A minibinder against a PadR family protein

A phenylalanine sits on the last helix of our target, its aromatic ring lying between the binder's first and third helices. The target is the transcription regulator PadR N-terminal domain-containing protein from Oscillatoriales, and the binder is a 94-residue minibinder.

Here is the target sequence: MTYMSTVDILLLKILNKKTCGKSIREIQNELRTVNINLCQRGIYQRLERMKERQLVARKWEKKTRLYAILDAGKFKLVIFQEQLRA

And here is the starting design: GLYMRVRRMHRQLVQIAMQIDQAFQAGNGRLVKKGHRKFSKLFRKFAKVVKKALRRLKSKAQRRMVRLVYALVRRLHILGGREVRGVIAAENNA

Predicted starting complex, target first:
Amino acid sequence: MTYMSTVDILLLKILNKKTCGKSIREIQNELRTVNINLCQRGIYQRLERMKERQLVARKWEKKTRLYAILDAGKFKLVIFQEQLRA
Amino acid sequence: GLYMRVRRMHRQLVQIAMQIDQAFQAGNGRLVKKGHRKFSKLFRKFAKVVKKALRRLKSKAQRRMVRLVYALVRRLHILGGREVRGVIAAENNA
Repeated sequence: MTYMSTVDILLLKILNKKTCGKSIREIQNELRTVNINLCQRGIYQRLERMKERQLVARKWEKKTRLYAILDAGKFKLVIFQEQLRA
Repeated sequence: GLYMRVRRMHRQLVQIAMQIDQAFQAGNGRLVKKGHRKFSKLFRKFAKVVKKALRRLKSKAQRRMVRLVYALVRRLHILGGREVRGVIAAENNA
């Protein structure tokens, strides 16, 4: 069984706020509001691993790389929330 | 009691959802479909128990929790259904 780190769950939460997608810069800025300082390369690597696991999709809008949460990512996020409640 | 029955069924449904997620991550479409069928069967029973609980429980706090867990479990059911449809679509395109 593969567990997600707290940072990875937070990334899914950030992407779930705007399901049409967010850039790495937008994600980095949101992480900074909760005192998590990751460089864009680190965020990129995590998001690409999540894309490989079908939790997020990468898409391009006007040469900007965006990441959007997929249904499987939303499913995992809800499970995480219910485990805390259970 | 009725509240505890809701909480037990909620825990069981979350466990099945974890199994569906594990099957999806492993690329096992058959187990995703099987897990979702199991989830749906228990969810139908759960919905009936929730309806009874909302009529009979006297505690506002307990009723609020029952409404919340129902809403979240219902969302798991919807999302799990979407995962199954994606699995079927992928199989048809193979």

Every structure and outcome here reflects a computed view of the interface, and none comes from the bench. Each mutant carries edits to the best binder so far, which we call the parent sequence.

We begin with Q25Y, which is predicted to leave us a far poorer binder than the parent sequence. Q25, on helix 1, hydrogen bonds to the backbone of target R53. Tyrosine also hydrogen bonds to R53 and rests against it, so the contacts don't explain the loss. We keep glutamine.

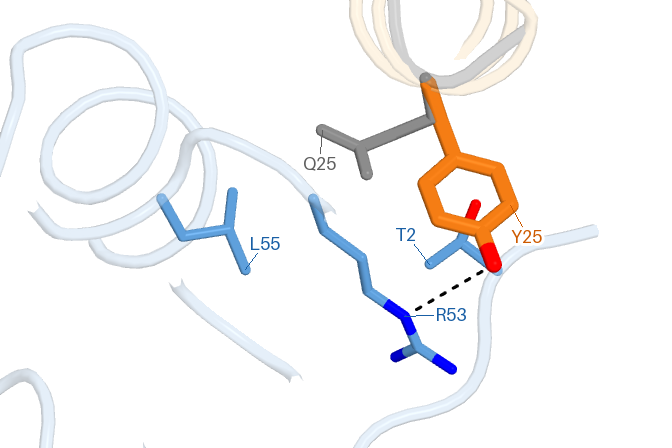
Q25Y, with the old side chain in gray, the new one in orange, and target T2, R53 and L55 in blue. In every panel, a dashed line is a polar contact in that particular model; only those that persist from model to model count as bonds in the text.

Basically, G80D pushes predicted binding sharply downward. G80, on helix 3, just grazes target F75, and the mutant cannot be placed reliably on the target. Aspartate probably brings bulk and charge where the ring leaves little room, so glycine stays.

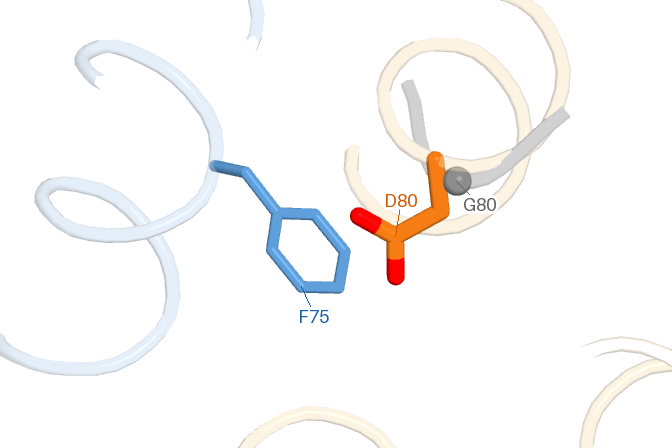
G80D laid onto the parent sequence's pose, with target F75.

With A17I and I20F together, engagement with the target likely fades badly. On helix 1, A17 touches target F75 and I79, and I20 also meets F75. The mutant has no dependable bound structure. Crowding is plausible, since both side chains grow, but we can't blame either alone. Neither is kept.

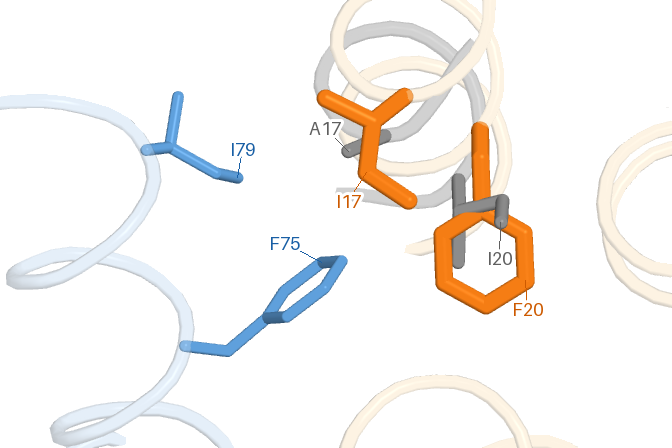
A17I and I20F, with target F75 and I79.

With R75K, the binder likely ranks alongside the parent sequence. The arginine, on helix 3, sits near another positive charge, target K74, while lysine leans on target V78. The edit preserves the charge, which may be why little changes. We stay with arginine.

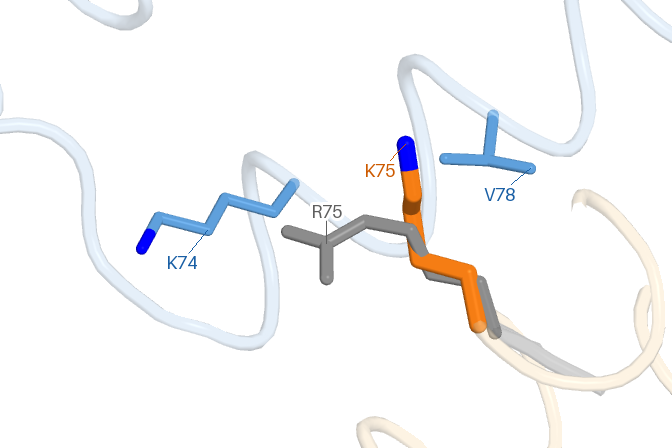
R75K, with target K74 and V78.

Q22R with E83I is predicted to give a far better binder. On helix 1, Q22 only brushes target M1, and arginine finds no lasting partner. On helix 3, E83 lies against target A72 and F75; isoleucine keeps both and adds target D71. A nonpolar side chain plausibly suits the ring, and it removes a negative charge near D71, though this mutant doesn't separate the edits. Both enter the parent sequence.

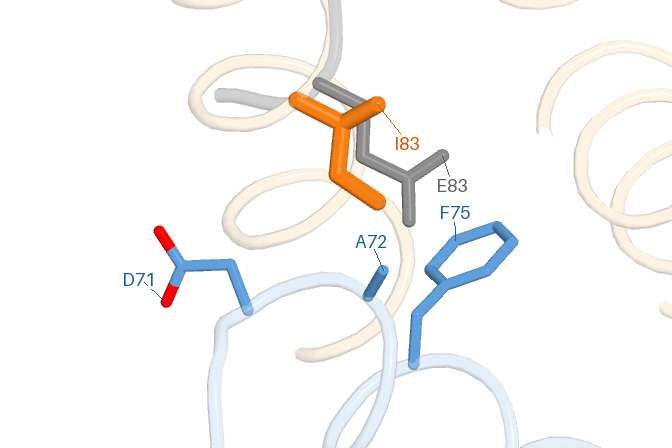
E83I, with target D71, A72 and F75.

Q12R with Q15R pushes expected binding basically nowhere. Neither helix 1 position holds on to the target, before or after, so the added charges presumably face solvent. Binder M65 regains a contact with target R85, but the edits aren't carried forward.

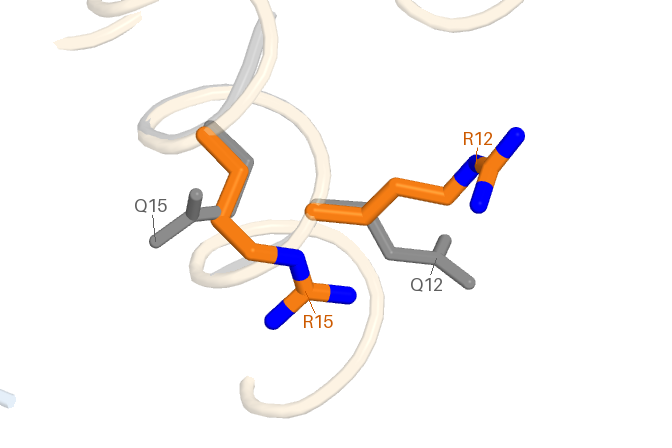
Q12R and Q15R, with no target residue near enough to draw.

For L76K with I83K, engagement likely falls steeply. In the parent sequence, L76 covers target F75 and V78, and I83 covers target D71, A72 and F75. No trustworthy pose emerges for the mutant. Burying charged groups on this largely nonpolar patch is probably costly, and we drop the pair.

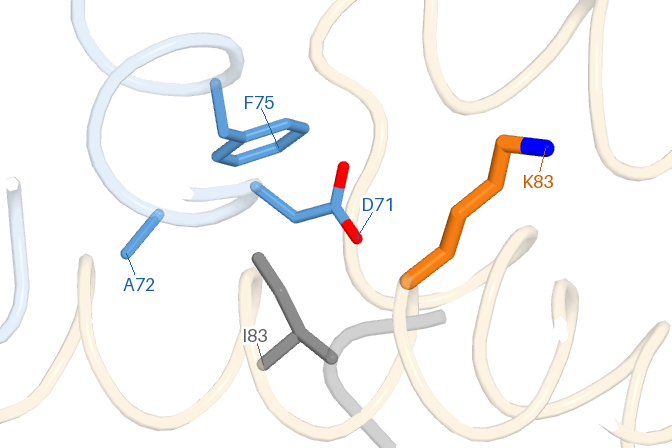
I83K, with target D71, A72 and F75.

With Q25F and L79H, the binder likely ranks far below the parent sequence. F25 touches target T2 and R53 but cannot make glutamine's backbone hydrogen bond. On helix 3, L79 rests on target D71, K74 and F75; histidine keeps the latter two and hydrogen bonds to D71. Binder R75 and R82 also end up away from the like charge of target K74. The lost backbone bond or the more polar residue beside F75 could outweigh that relief. Neither edit stays.

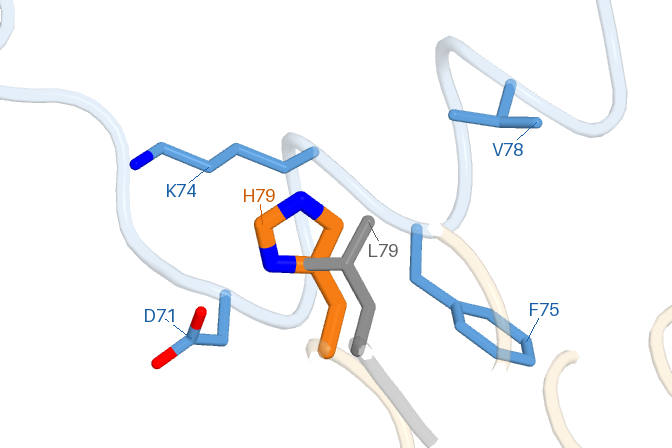
L79H, with target D71, K74, F75 and V78.

Against the parent sequence, I83L is predicted to leave binding essentially unchanged. Leucine meets the same target residues, D71, A72 and F75, and binder M65 again picks up target R85. Nonpolar character seems to matter more here than where the side chain branches. We keep isoleucine.

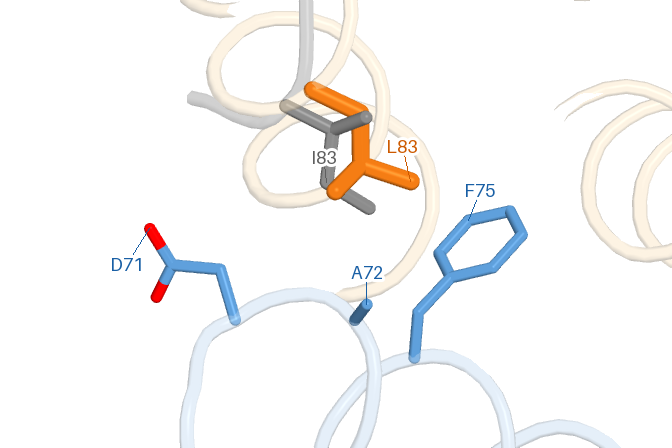
I83L, with target D71, A72 and F75.

L76A with L79H pushes modelled binding a long way downward. Alanine still reaches target F75 but loses V78, and histidine keeps target K74 and F75 but loses D71. Farther off, binder H10 gives up its hydrogen bond to target E82. Thinner nonpolar packing may be responsible. Both mutants containing L79H fare badly, but neither isolates it, and both leucines stay.

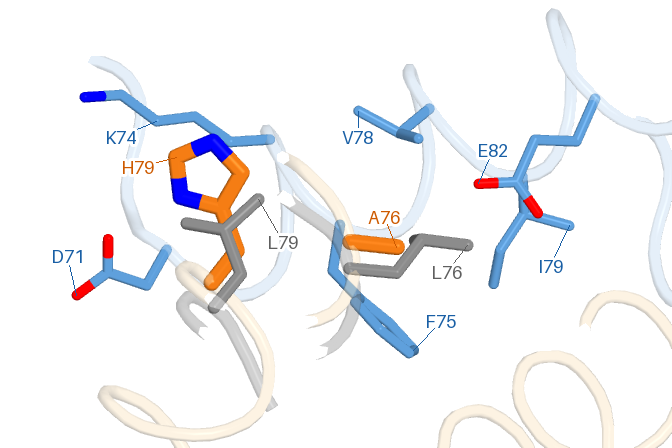
L76A and L79H, with target D71, K74, F75, V78, I79 and E82.

The engagement of the G29N and G35A mutant likely remains steady. Both positions lie on helix 2 and make no persistent contact with the target in either form, so they appear to have little say in the interface. The glycines remain.

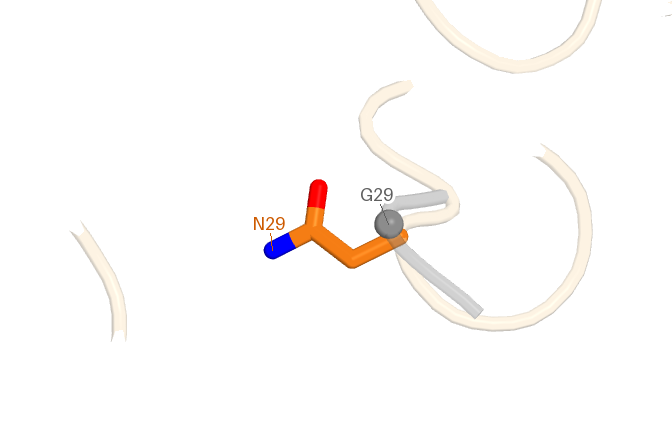
G29N, with no target residue within drawing range.

With R22I, the binder likely ranks level with the parent sequence. Arginine has no stable partner, and isoleucine only skims target M1 and T2. We keep R22, but its apparent dispensability points to E83I as the source of the earlier gain.

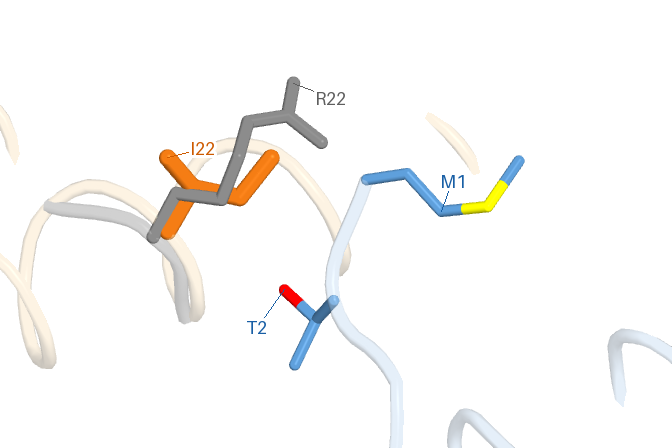
R22I, with target M1 and T2.

L72K is predicted to leave us a better binder. This helix 3 position lies against target E82 as either leucine or lysine, and binder V14 gains a contact with target Q83. Lysine offers a hydrocarbon stem for packing and a positive tip that may complement the glutamate, although no salt bridge appears in this structure. L72K joins the parent sequence.

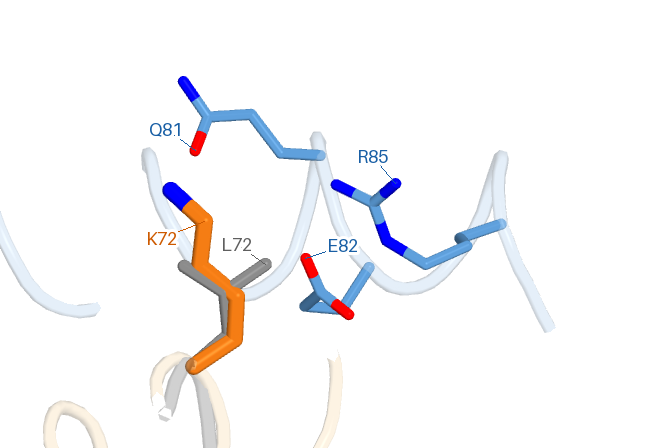
L72K, with target Q81, E82 and R85.

Basically, D21E moves predicted binding neither up nor down. On helix 1, D21 touches target F75 and forms a salt bridge with target K76. Glutamate keeps both interactions and adds packing against K76 and I79. The charge pair seems adequately served by either length, and aspartate stays.

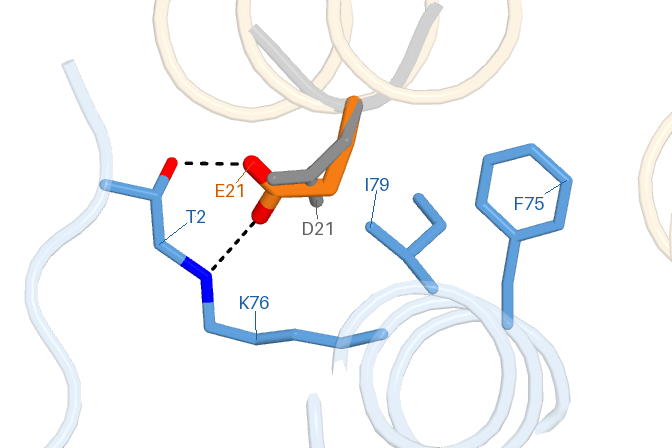
D21E, with target T2, F75, K76 and I79.

The V14Q mutant's engagement likely holds steady. Valine, on helix 1, sits against target E82 and Q83, whereas glutamine hydrogen bonds to the backbone of target I79. Among other shifts, binder K72 gains a salt bridge with target E82, while binder R7 and H10 lose their hydrogen bonds to the target. Gains and losses may cancel, and we keep valine.

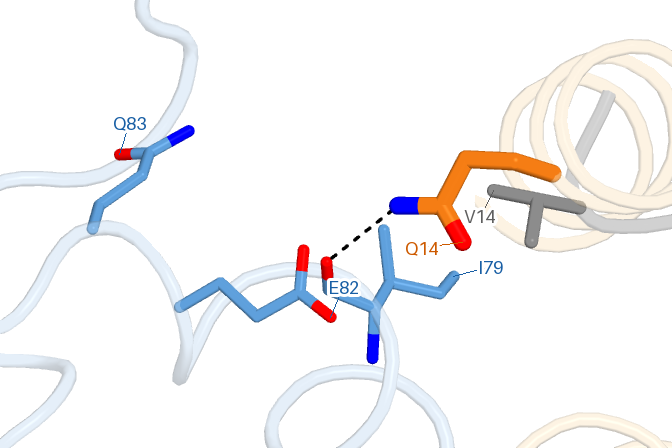
V14Q, with target I79, E82 and Q83.

With R7K and R22K, both on helix 1, the binder likely ranks beside the parent sequence. R7 hydrogen bonds to the backbone of target R85, and R22 now grazes target M1. Neither lysine keeps a regular contact, and binder R11 lets go of target A86, so these peripheral contacts appear to contribute little. The arginines stay.

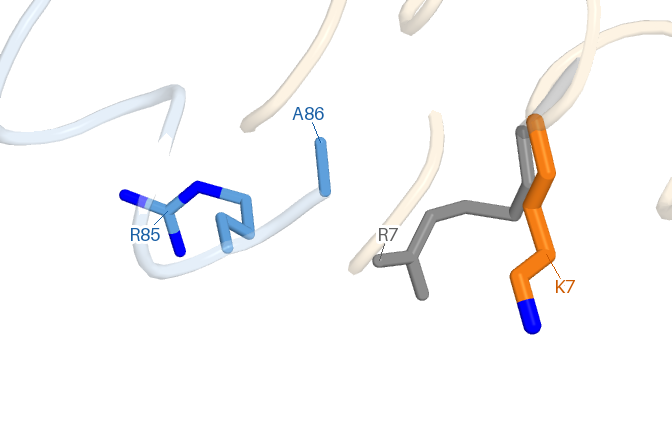
R7K and R22K are the edits in this mutant, with R7K shown beside target R85 and A86.

The best design of the series, then, carries Q22R, L72K and E83I. It is predicted to bind far better than the starting design, and its interface is modelled with confidence.

Here is its sequence: GLYMRVRRMHRQLVQIAMQIDRAFQAGNGRLVKKGHRKFSKLFRKFAKVVKKALRRLKSKAQRRMVRLVYAKVRRLHILGGRIVRGVIAAENNA

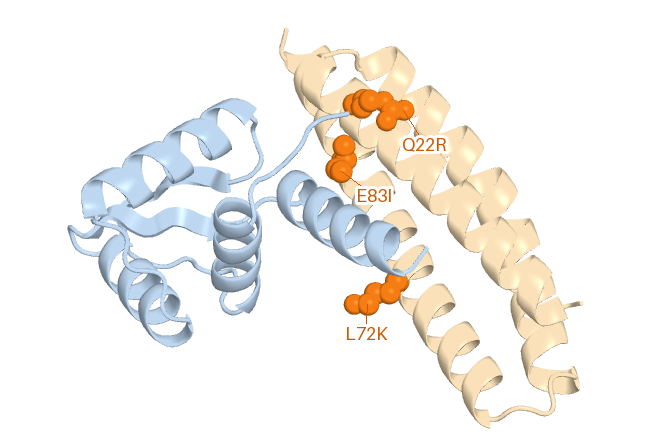
The whole final complex, with the target in pale blue, the binder in pale orange, and the side chains changed by Q22R, L72K and E83I as orange spheres.

So what does this target want? The predictions favor a close, mostly nonpolar fit around target F75 and its neighbors A72, V78 and I79. The binder supplies this with a small A17, aliphatic I20, L76 and L79, aromatic F24, glycine at 80, and isoleucine or leucine at 83.

Around that patch, they favor polar partners: an acid at binder position 21 for target K76, lysine over leucine at 72 beside target E82, and glutamine at 25 for the backbone of target R53. Binder positions 7, 12, 14, 15, 22, 29, 35 and 75 tolerate the replacements tried.

The predictions argue against aspartate at binder position 80 and an aromatic ring at 25. On the evidence of paired edits, they also discourage enlarging 17 and 20 together, shrinking or charging 76, and placing histidine at 79 or a charge at 83.